# Nanobody recognition of human NXNL2

The target is human nucleoredoxin-like protein 2 (NXNL2).

Target sequence: MVDILGERHLVTCKGATVEAEAALQNKVVALYFAAARCAPSRDFTPLLCDFYTALVAEARRPAPFEVVFVSADGSSQEMLDFMRELHGAWLALPFHDPYRHELRKRYNVTAIPKLVIVKQNGEVITNKGRKQIRERGLACFQDWVEAADIFQNFSV

Starting nanobody, numbered sequentially along the chain: QLQLVESGGGLVQPGGSLRLSCEASGFTFSDYAMGWYRQAPGKQRELVAFITSGGSTNYADSVKGRFTISRDNAKNTVYLQMNSLRPEDTAIYYCAAGEYTITWDSGSYYVTYDYWGKGTPVTVSS

Predicted complex (target, then binder):
Amino acid sequence: MVDILGERHLVTCKGATVEAEAALQNKVVALYFAAARCAPSRDFTPLLCDFYTALVAEARRPAPFEVVFVSADGSSQEMLDFMRELHGAWLALPFHDPYRHELRKRYNVTAIPKLVIVKQNGEVITNKGRKQIRERGLACFQDWVEAADIFQNFSV
Amino acid sequence: QLQLVESGGGLVQPGGSLRLSCEASGFTFSDYAMGWYRQAPGKQRELVAFITSGGSTNYADSVKGRFTISRDNAKNTVYLQMNSLRPEDTAIYYCAAGEYTITWDSGSYYVTYDYWGKGTPVTVSS
């Protein structure tokens, strides 16, 4: 994740800080652009949570997959409440990190919710992650991990 | 692949009622907005009603108070209850499924419909 997140820190819903490079190394990364007050974001987030939980949290062999929430919320409290209410056990850019806006520009995100699947170097595997999860469920991850050229055993 | 199959159309007298159904086959209904559109001969296809994945509804002015859209996610089915039917409601009725989004800058919504049914004809005539 050096090219797009560099030496940045990410946060959990409990406020713990982790280093992005260590947390995202050798994984398919989903950049999740969303907001608490956005009705379709609230509708999609549980579906993404089920997807993540099946691949990572409850899998016998966890898949090499991580979600980084890029919040469009208006306050830190709104962001954290959203994460605690609906999100899975994934990561986010800190609310006060202005890099949230640079990622939006880089991936040309004009509407939310948006799920952009990227390689370690930030190259887009697909900008239609929401549609693929909606239509294919867990099967879409096989295409993502193949495109990322990551070989690792996992169960799904 | 998502497929949409409409049913419930037919011939009905003015003032009558029909209930249209649209069933999605092959996967879960979640995260789709669903809409009913209609096209009368010689006219453009127009929105009748839509319902979001969260259950919020919107209606064309010409059908408000007479038509009701609903969804049953367990059955992957959306319904259109049509009451007090008029001759001008005569059309082919299409079911559509799409992605509901909100623009980052303005907060405006839009739906991009990926899938359309083949349509079910409704004729309102004496």

All structures and outcomes here are computed predictions about the interface, and none has been checked by experiment.

## CDR3 and the target loop around Ala111

Round 1 makes the mutation Thr103→Glu in the binder's CDR3, and the predicted effect is positive. Threonine and glutamate alike only graze Thr110 and Ala111 in a loop of the target, so the contacts do not explain the gain. The Glu103 design becomes the current lead.

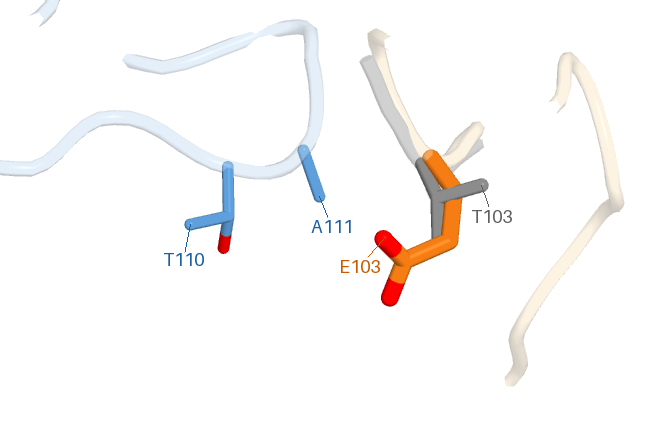
Thr103→Glu, with the old side chain in gray, the new one in orange, and target Thr110 and Ala111 in blue. Only one of the repeated predictions is pictured each time, with dashes for its possible hydrogen bonds; the text counts only contacts that most of the models share.

Round 2 tries Trp104→Tyr/Tyr110→Glu, and predicted binding is weaker. Binder Trp104 rests against target Phe33, Ala72, Arg104, Val109 and Ile112, a largely hydrophobic patch. The smaller tyrosine keeps the backbone hydrogen bond to target Thr110 and adds packing there, but no longer reaches Phe33. Binder Glu110 brushes target Ala111, whereas Tyr110 has no stable contact.

Farther away, binder Asp31 loses its packing against target Phe44 and its salt bridges to Arg130 and Arg134. New contacts from binder Phe27 and Tyr100 apparently fail to compensate. The two mutations cannot be separated here, and neither is kept.

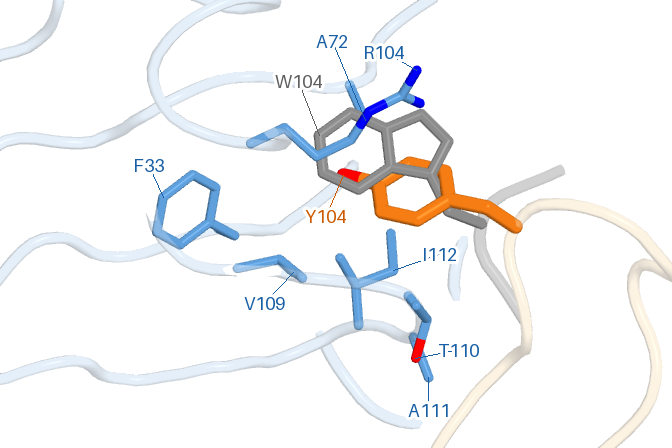
Trp104→Tyr among target Phe33, Ala72, Arg104 and Val109 through Ile112.

In round 3, Tyr110→Gln scores below the current lead. The glutamine makes only glancing contact with target Ala111, but CDR1 rearranges. Binder Phe27 settles against target Arg134 and Glu135, while binder Asp31 trades Phe44 for Leu47 and again gives up both salt bridges. Losing these charge pairs plausibly explains the drop, although their link to position 110 is unclear.

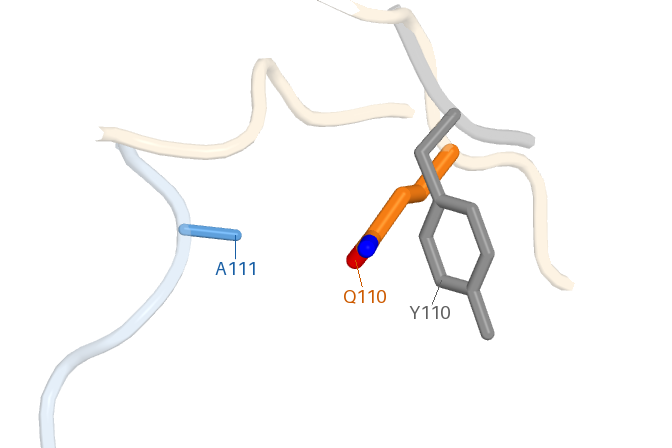
Tyr110→Gln beside target Ala111.

Round 4, Glu103→Thr/Tyr110→Glu, underperforms in silico. Both new residues merely skim the target loop. Nearby, binder Trp104 exchanges its packing against target Phe33 for packing against Thr110, and binder Asp105 loses a salt bridge to target Arg104. Because the pair also undoes the gain of round 1, Glu110 cannot be singled out as the cause.

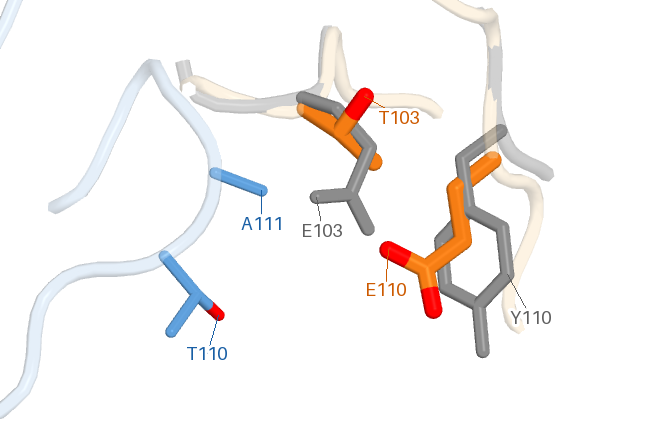
Glu103→Thr/Tyr110→Glu near target Thr110 and Ala111.

Round 5 combines CDR2 and CDR3 changes in Phe50→Tyr/Tyr110→Glu, and the modelled interaction gets much weaker. Neither original residue holds a lasting contact with the target, and the variant cannot be placed on NXNL2 with confidence. The added hydroxyl at position 50 might disturb how the binder's loops are supported, but there are no reliable contacts to test that idea.

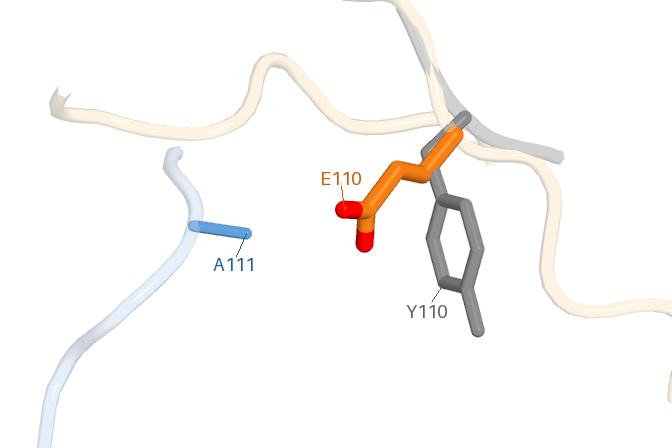
Tyr110→Glu with target Ala111.

With Tyr110→Thr in round 6, predicted binding is stronger. Neither side chain engages the target consistently, so any benefit is probably indirect. A small, β-branched residue may suit the local shape of CDR3 better than tyrosine or glutamine does. Binder Thr110 joins Glu103 in the current lead.

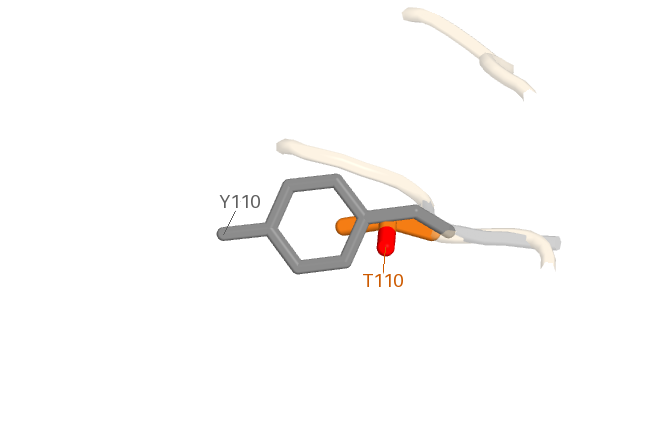
Tyr110→Thr, with no target residue close enough to be drawn.

Round 7 introduces Thr101→Leu, and the predicted effect is strongly negative. Binder Thr101 lies against target Ile112, whose backbone hydrogen-bonds to that of binder Ile102 in the starting design. The leucine variant yields no trustworthy binding geometry. One possible reason is that a longer side chain with no hydroxyl fits poorly where the two backbones run close together. Thr101 stays.

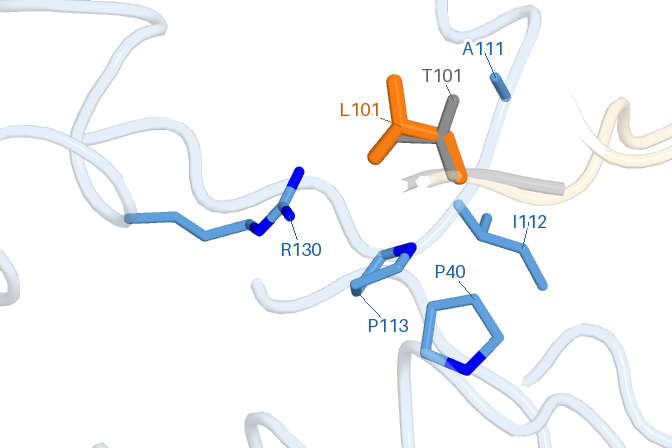
Thr101→Leu with target Pro40, Ala111, Ile112, Pro113 and Arg130.

## CDR2, CDR3 and the surface at Pro40 and Asp43

Round 8, Tyr109→Phe/Thr110→Glu, outperforms the current lead in silico. Binder Phe109 lightly touches target Pro40, which the tyrosine does not steadily reach, while Glu110 has no regular partner. Binder Tyr100 gains packing and a hydrogen bond with target Asp43, and binder Thr101 adds packing against target Ala111.

Removing the hydroxyl may help the ring approach the nonpolar proline, although the credit belongs to the pair. Both mutations are carried forward, so Glu110, present in three earlier losses, is acceptable in this setting.

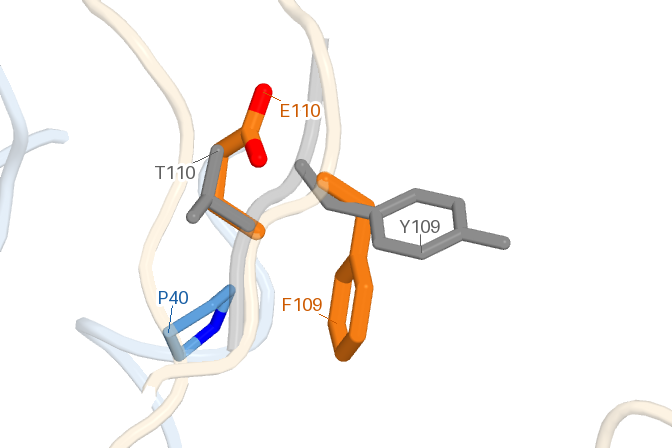
Tyr109→Phe/Thr110→Glu with target Pro40.

Round 9 makes Ser53→Tyr in CDR2, and the design scores far below the current lead. Serine just reaches target Asp43, whereas the large ring presses against it. Across the interface, binder Asp114 loses its salt bridge to target Lys131, along with an unfavorable approach to Glu135, and binder Tyr115 stops packing against Glu135. The extra bulk may shift the nanobody enough to loosen that distant edge.

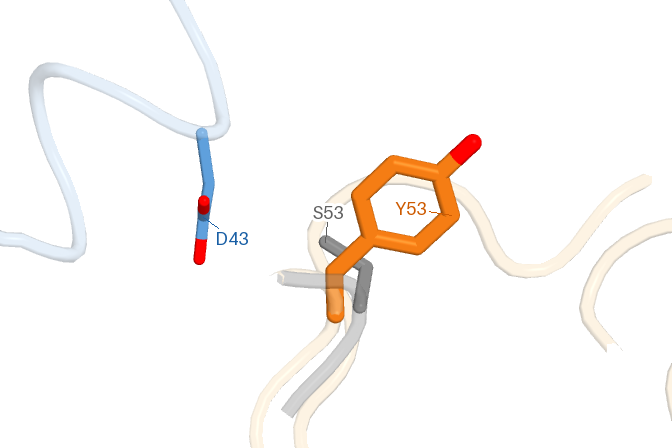
Ser53→Tyr beside target Asp43.

For Ser56→Tyr/Phe109→Tyr in round 10, predicted binding is much weaker. Binder position 56 has no stable target contact with either residue, and restoring Tyr109 removes the light touch on target Pro40. Binder Asp31 again moves from target Phe44 to Leu47 and loses both arginine salt bridges. That loss seems to outweigh a new hydrogen bond from binder Ser53 to target Asp43 and new packing of binder Tyr32 against target Glu135.

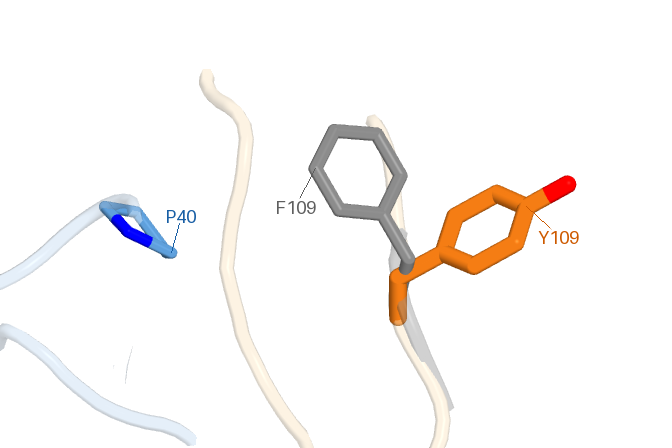
Phe109→Tyr near target Pro40.

Round 11 tests Phe109→Tyr/Thr112→Tyr, with a strongly negative predicted effect. In the current lead, binder Phe109 only grazes target Pro40, and binder Thr112 has no persistent contact. The variant's placement is too uncertain for its contacts to explain the loss, and both mutations are dropped.

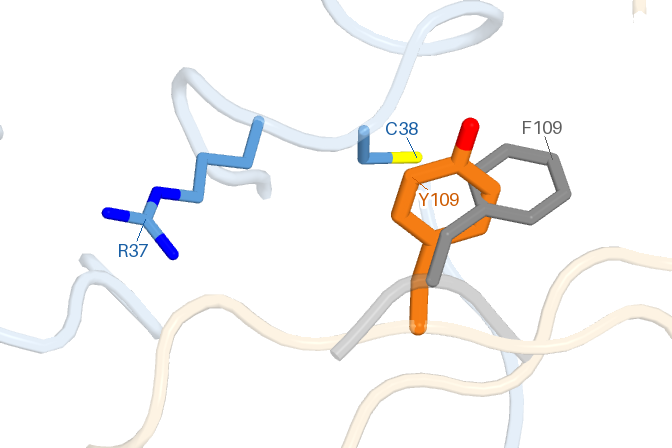
Phe109→Tyr, with the old binder laid onto the new pose, near target Arg37 and Cys38.

In round 12, Tyr100→Phe/Phe109→Tyr leaves predicted binding essentially unchanged. Binder Phe100 keeps the packing against target Pro40 and the backbone hydrogen bond to Arg130, but loses both packing and hydrogen bonding with Asp43. Binder Tyr109 loses touch with Pro40, and binder Glu99 loses its salt bridge to Arg130.

In possible compensation, binder Ser53 hydrogen-bonds to target Asp43 and binder Asp114 pairs with target Arg134. The tie suggests that the Tyr100 hydroxyl is dispensable, and that Tyr109 alone may not account for the two preceding losses. The current lead stands.

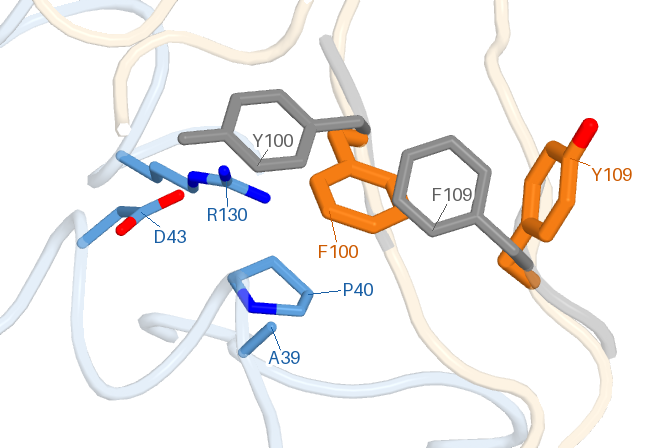
Tyr100→Phe/Phe109→Tyr with target Ala39, Pro40, Asp43 and Arg130.

Round 13 brings Ser53→Arg/Phe109→Tyr, and the modelled interaction gets far weaker. Arginine might seem a natural partner for target Asp43, but it replaces serine's faint contact with a hydrogen bond to the backbone and forms no salt bridge. Binder Tyr109 again misses target Pro40. Binder Asp31 also lets go of target Phe44, Arg130 and Arg134, which probably costs more than the new bond provides.

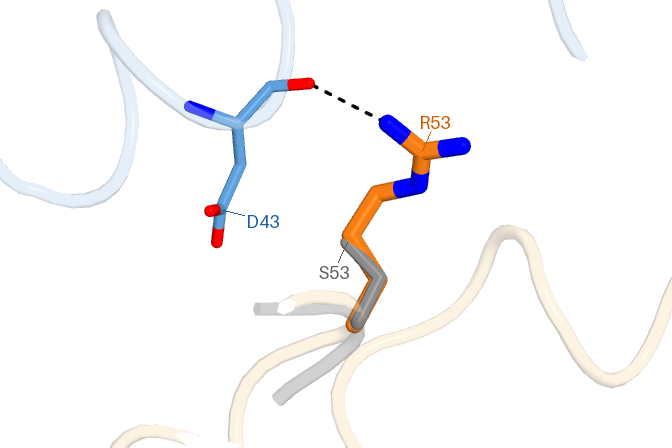
Ser53→Arg beside target Asp43.

## CDR1, the target helices and the patch around Ala72

Round 14, Phe27→Tyr/Ser30→Arg/Ser53→Tyr, scores above the current lead. Binder Phe27 has no steady partner, but Tyr27 lies against target Glu135, Arg136 and Gly137. Binder Ser30 only brushes target Leu47 and Arg134, whereas Arg30 packs against Leu47 and forms a salt bridge with Asp50. Arginine suits this spot, offering an aliphatic stem to the leucine and a positive tip to the acid. Binder Tyr32 loses its hydrogen bond to target Glu135.

Binder Tyr53 now makes only slight contact with target Asp43, unlike in round 9. The new CDR1 contacts are the likelier source of the gain, though no variant isolates them. All three mutations are kept.

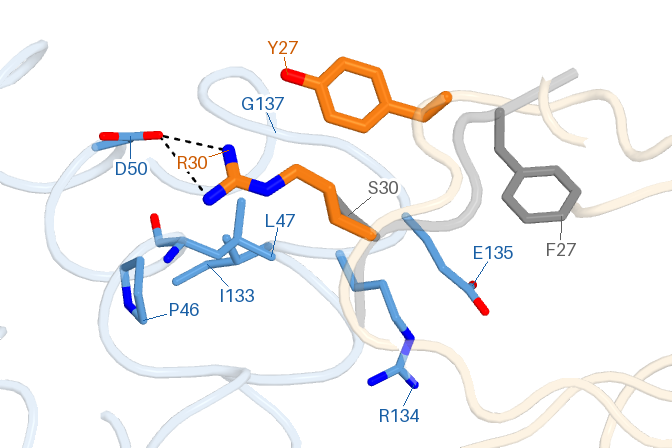
Phe27→Tyr/Ser30→Arg with target residues including Leu47, Asp50, Arg134, Glu135 and Gly137.

Round 15 makes Tyr32→Trp/Trp104→Tyr, and predicted binding is slightly stronger. The broader ring of binder Trp32 keeps the packing against target Arg134 and extends it to Glu135, which also gains a backbone hydrogen bond from binder Gln1. Binder Tyr104 preserves the tryptophan's packing partners and its backbone bond to target Thr110. In this background Trp104 already lacks packing against target Phe33, which may be why the smaller ring is tolerated. The small gain belongs to the pair, and both are retained.

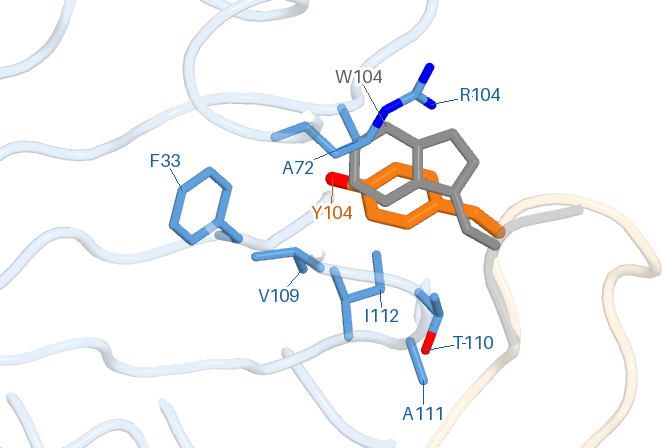
Trp104→Tyr with target Phe33, Ala72, Arg104 and Val109 through Ile112.

## The whole interface

The round 15 design is the best overall, with a confidently modelled interface and far stronger predicted binding than the start. It carries Phe27→Tyr/Ser30→Arg/Tyr32→Trp/Ser53→Tyr/Thr103→Glu/Trp104→Tyr/Tyr109→Phe/Tyr110→Glu.

Final sequence: QLQLVESGGGLVQPGGSLRLSCEASGYTFRDWAMGWYRQAPGKQRELVAFITYGGSTNYADSVKGRFTISRDNAKNTVYLQMNSLRPEDTAIYYCAAGEYTIEYDSGSFEVTYDYWGKGTPVTVSS

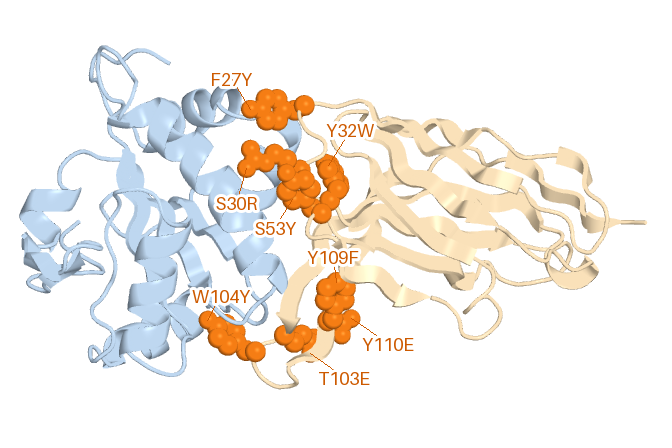
The final complex, with the target in pale blue, the binder in pale orange and the side chains that differ from the start as orange spheres.

The predictions favor a binder that matches the charges on the target's helices. Acidic residues at binder positions 31 and 99 pair with target Arg130 and Arg134, binder Asp114 meets target Lys131, and binder Arg30 reaches target Asp50. Aromatic rings at binder positions 27, 32 and 115 cover the surface around target Glu135.

In CDR3, they favor backbone pairing from positions 102 and 104 to target Ile112 and Thr110, a compact threonine at 101, and an aromatic residue at 104 for the hydrophobic patch. Binder Ile102 and rings at 100 and 109 supply nonpolar contact with target Pro40. Binder Glu103 helps without an evident new contact, as does position 110 as threonine, or as glutamate together with Phe109.

The changes to avoid are those that pull binder Asp31 off its arginines, since every variant that loses those salt bridges scores lower. The models also disfavor leucine at 101 and the tested combinations with tyrosine at 50, 56 or 112. Bulk at binder position 53 is risky, and is tolerated here only alongside Tyr27 and Arg30.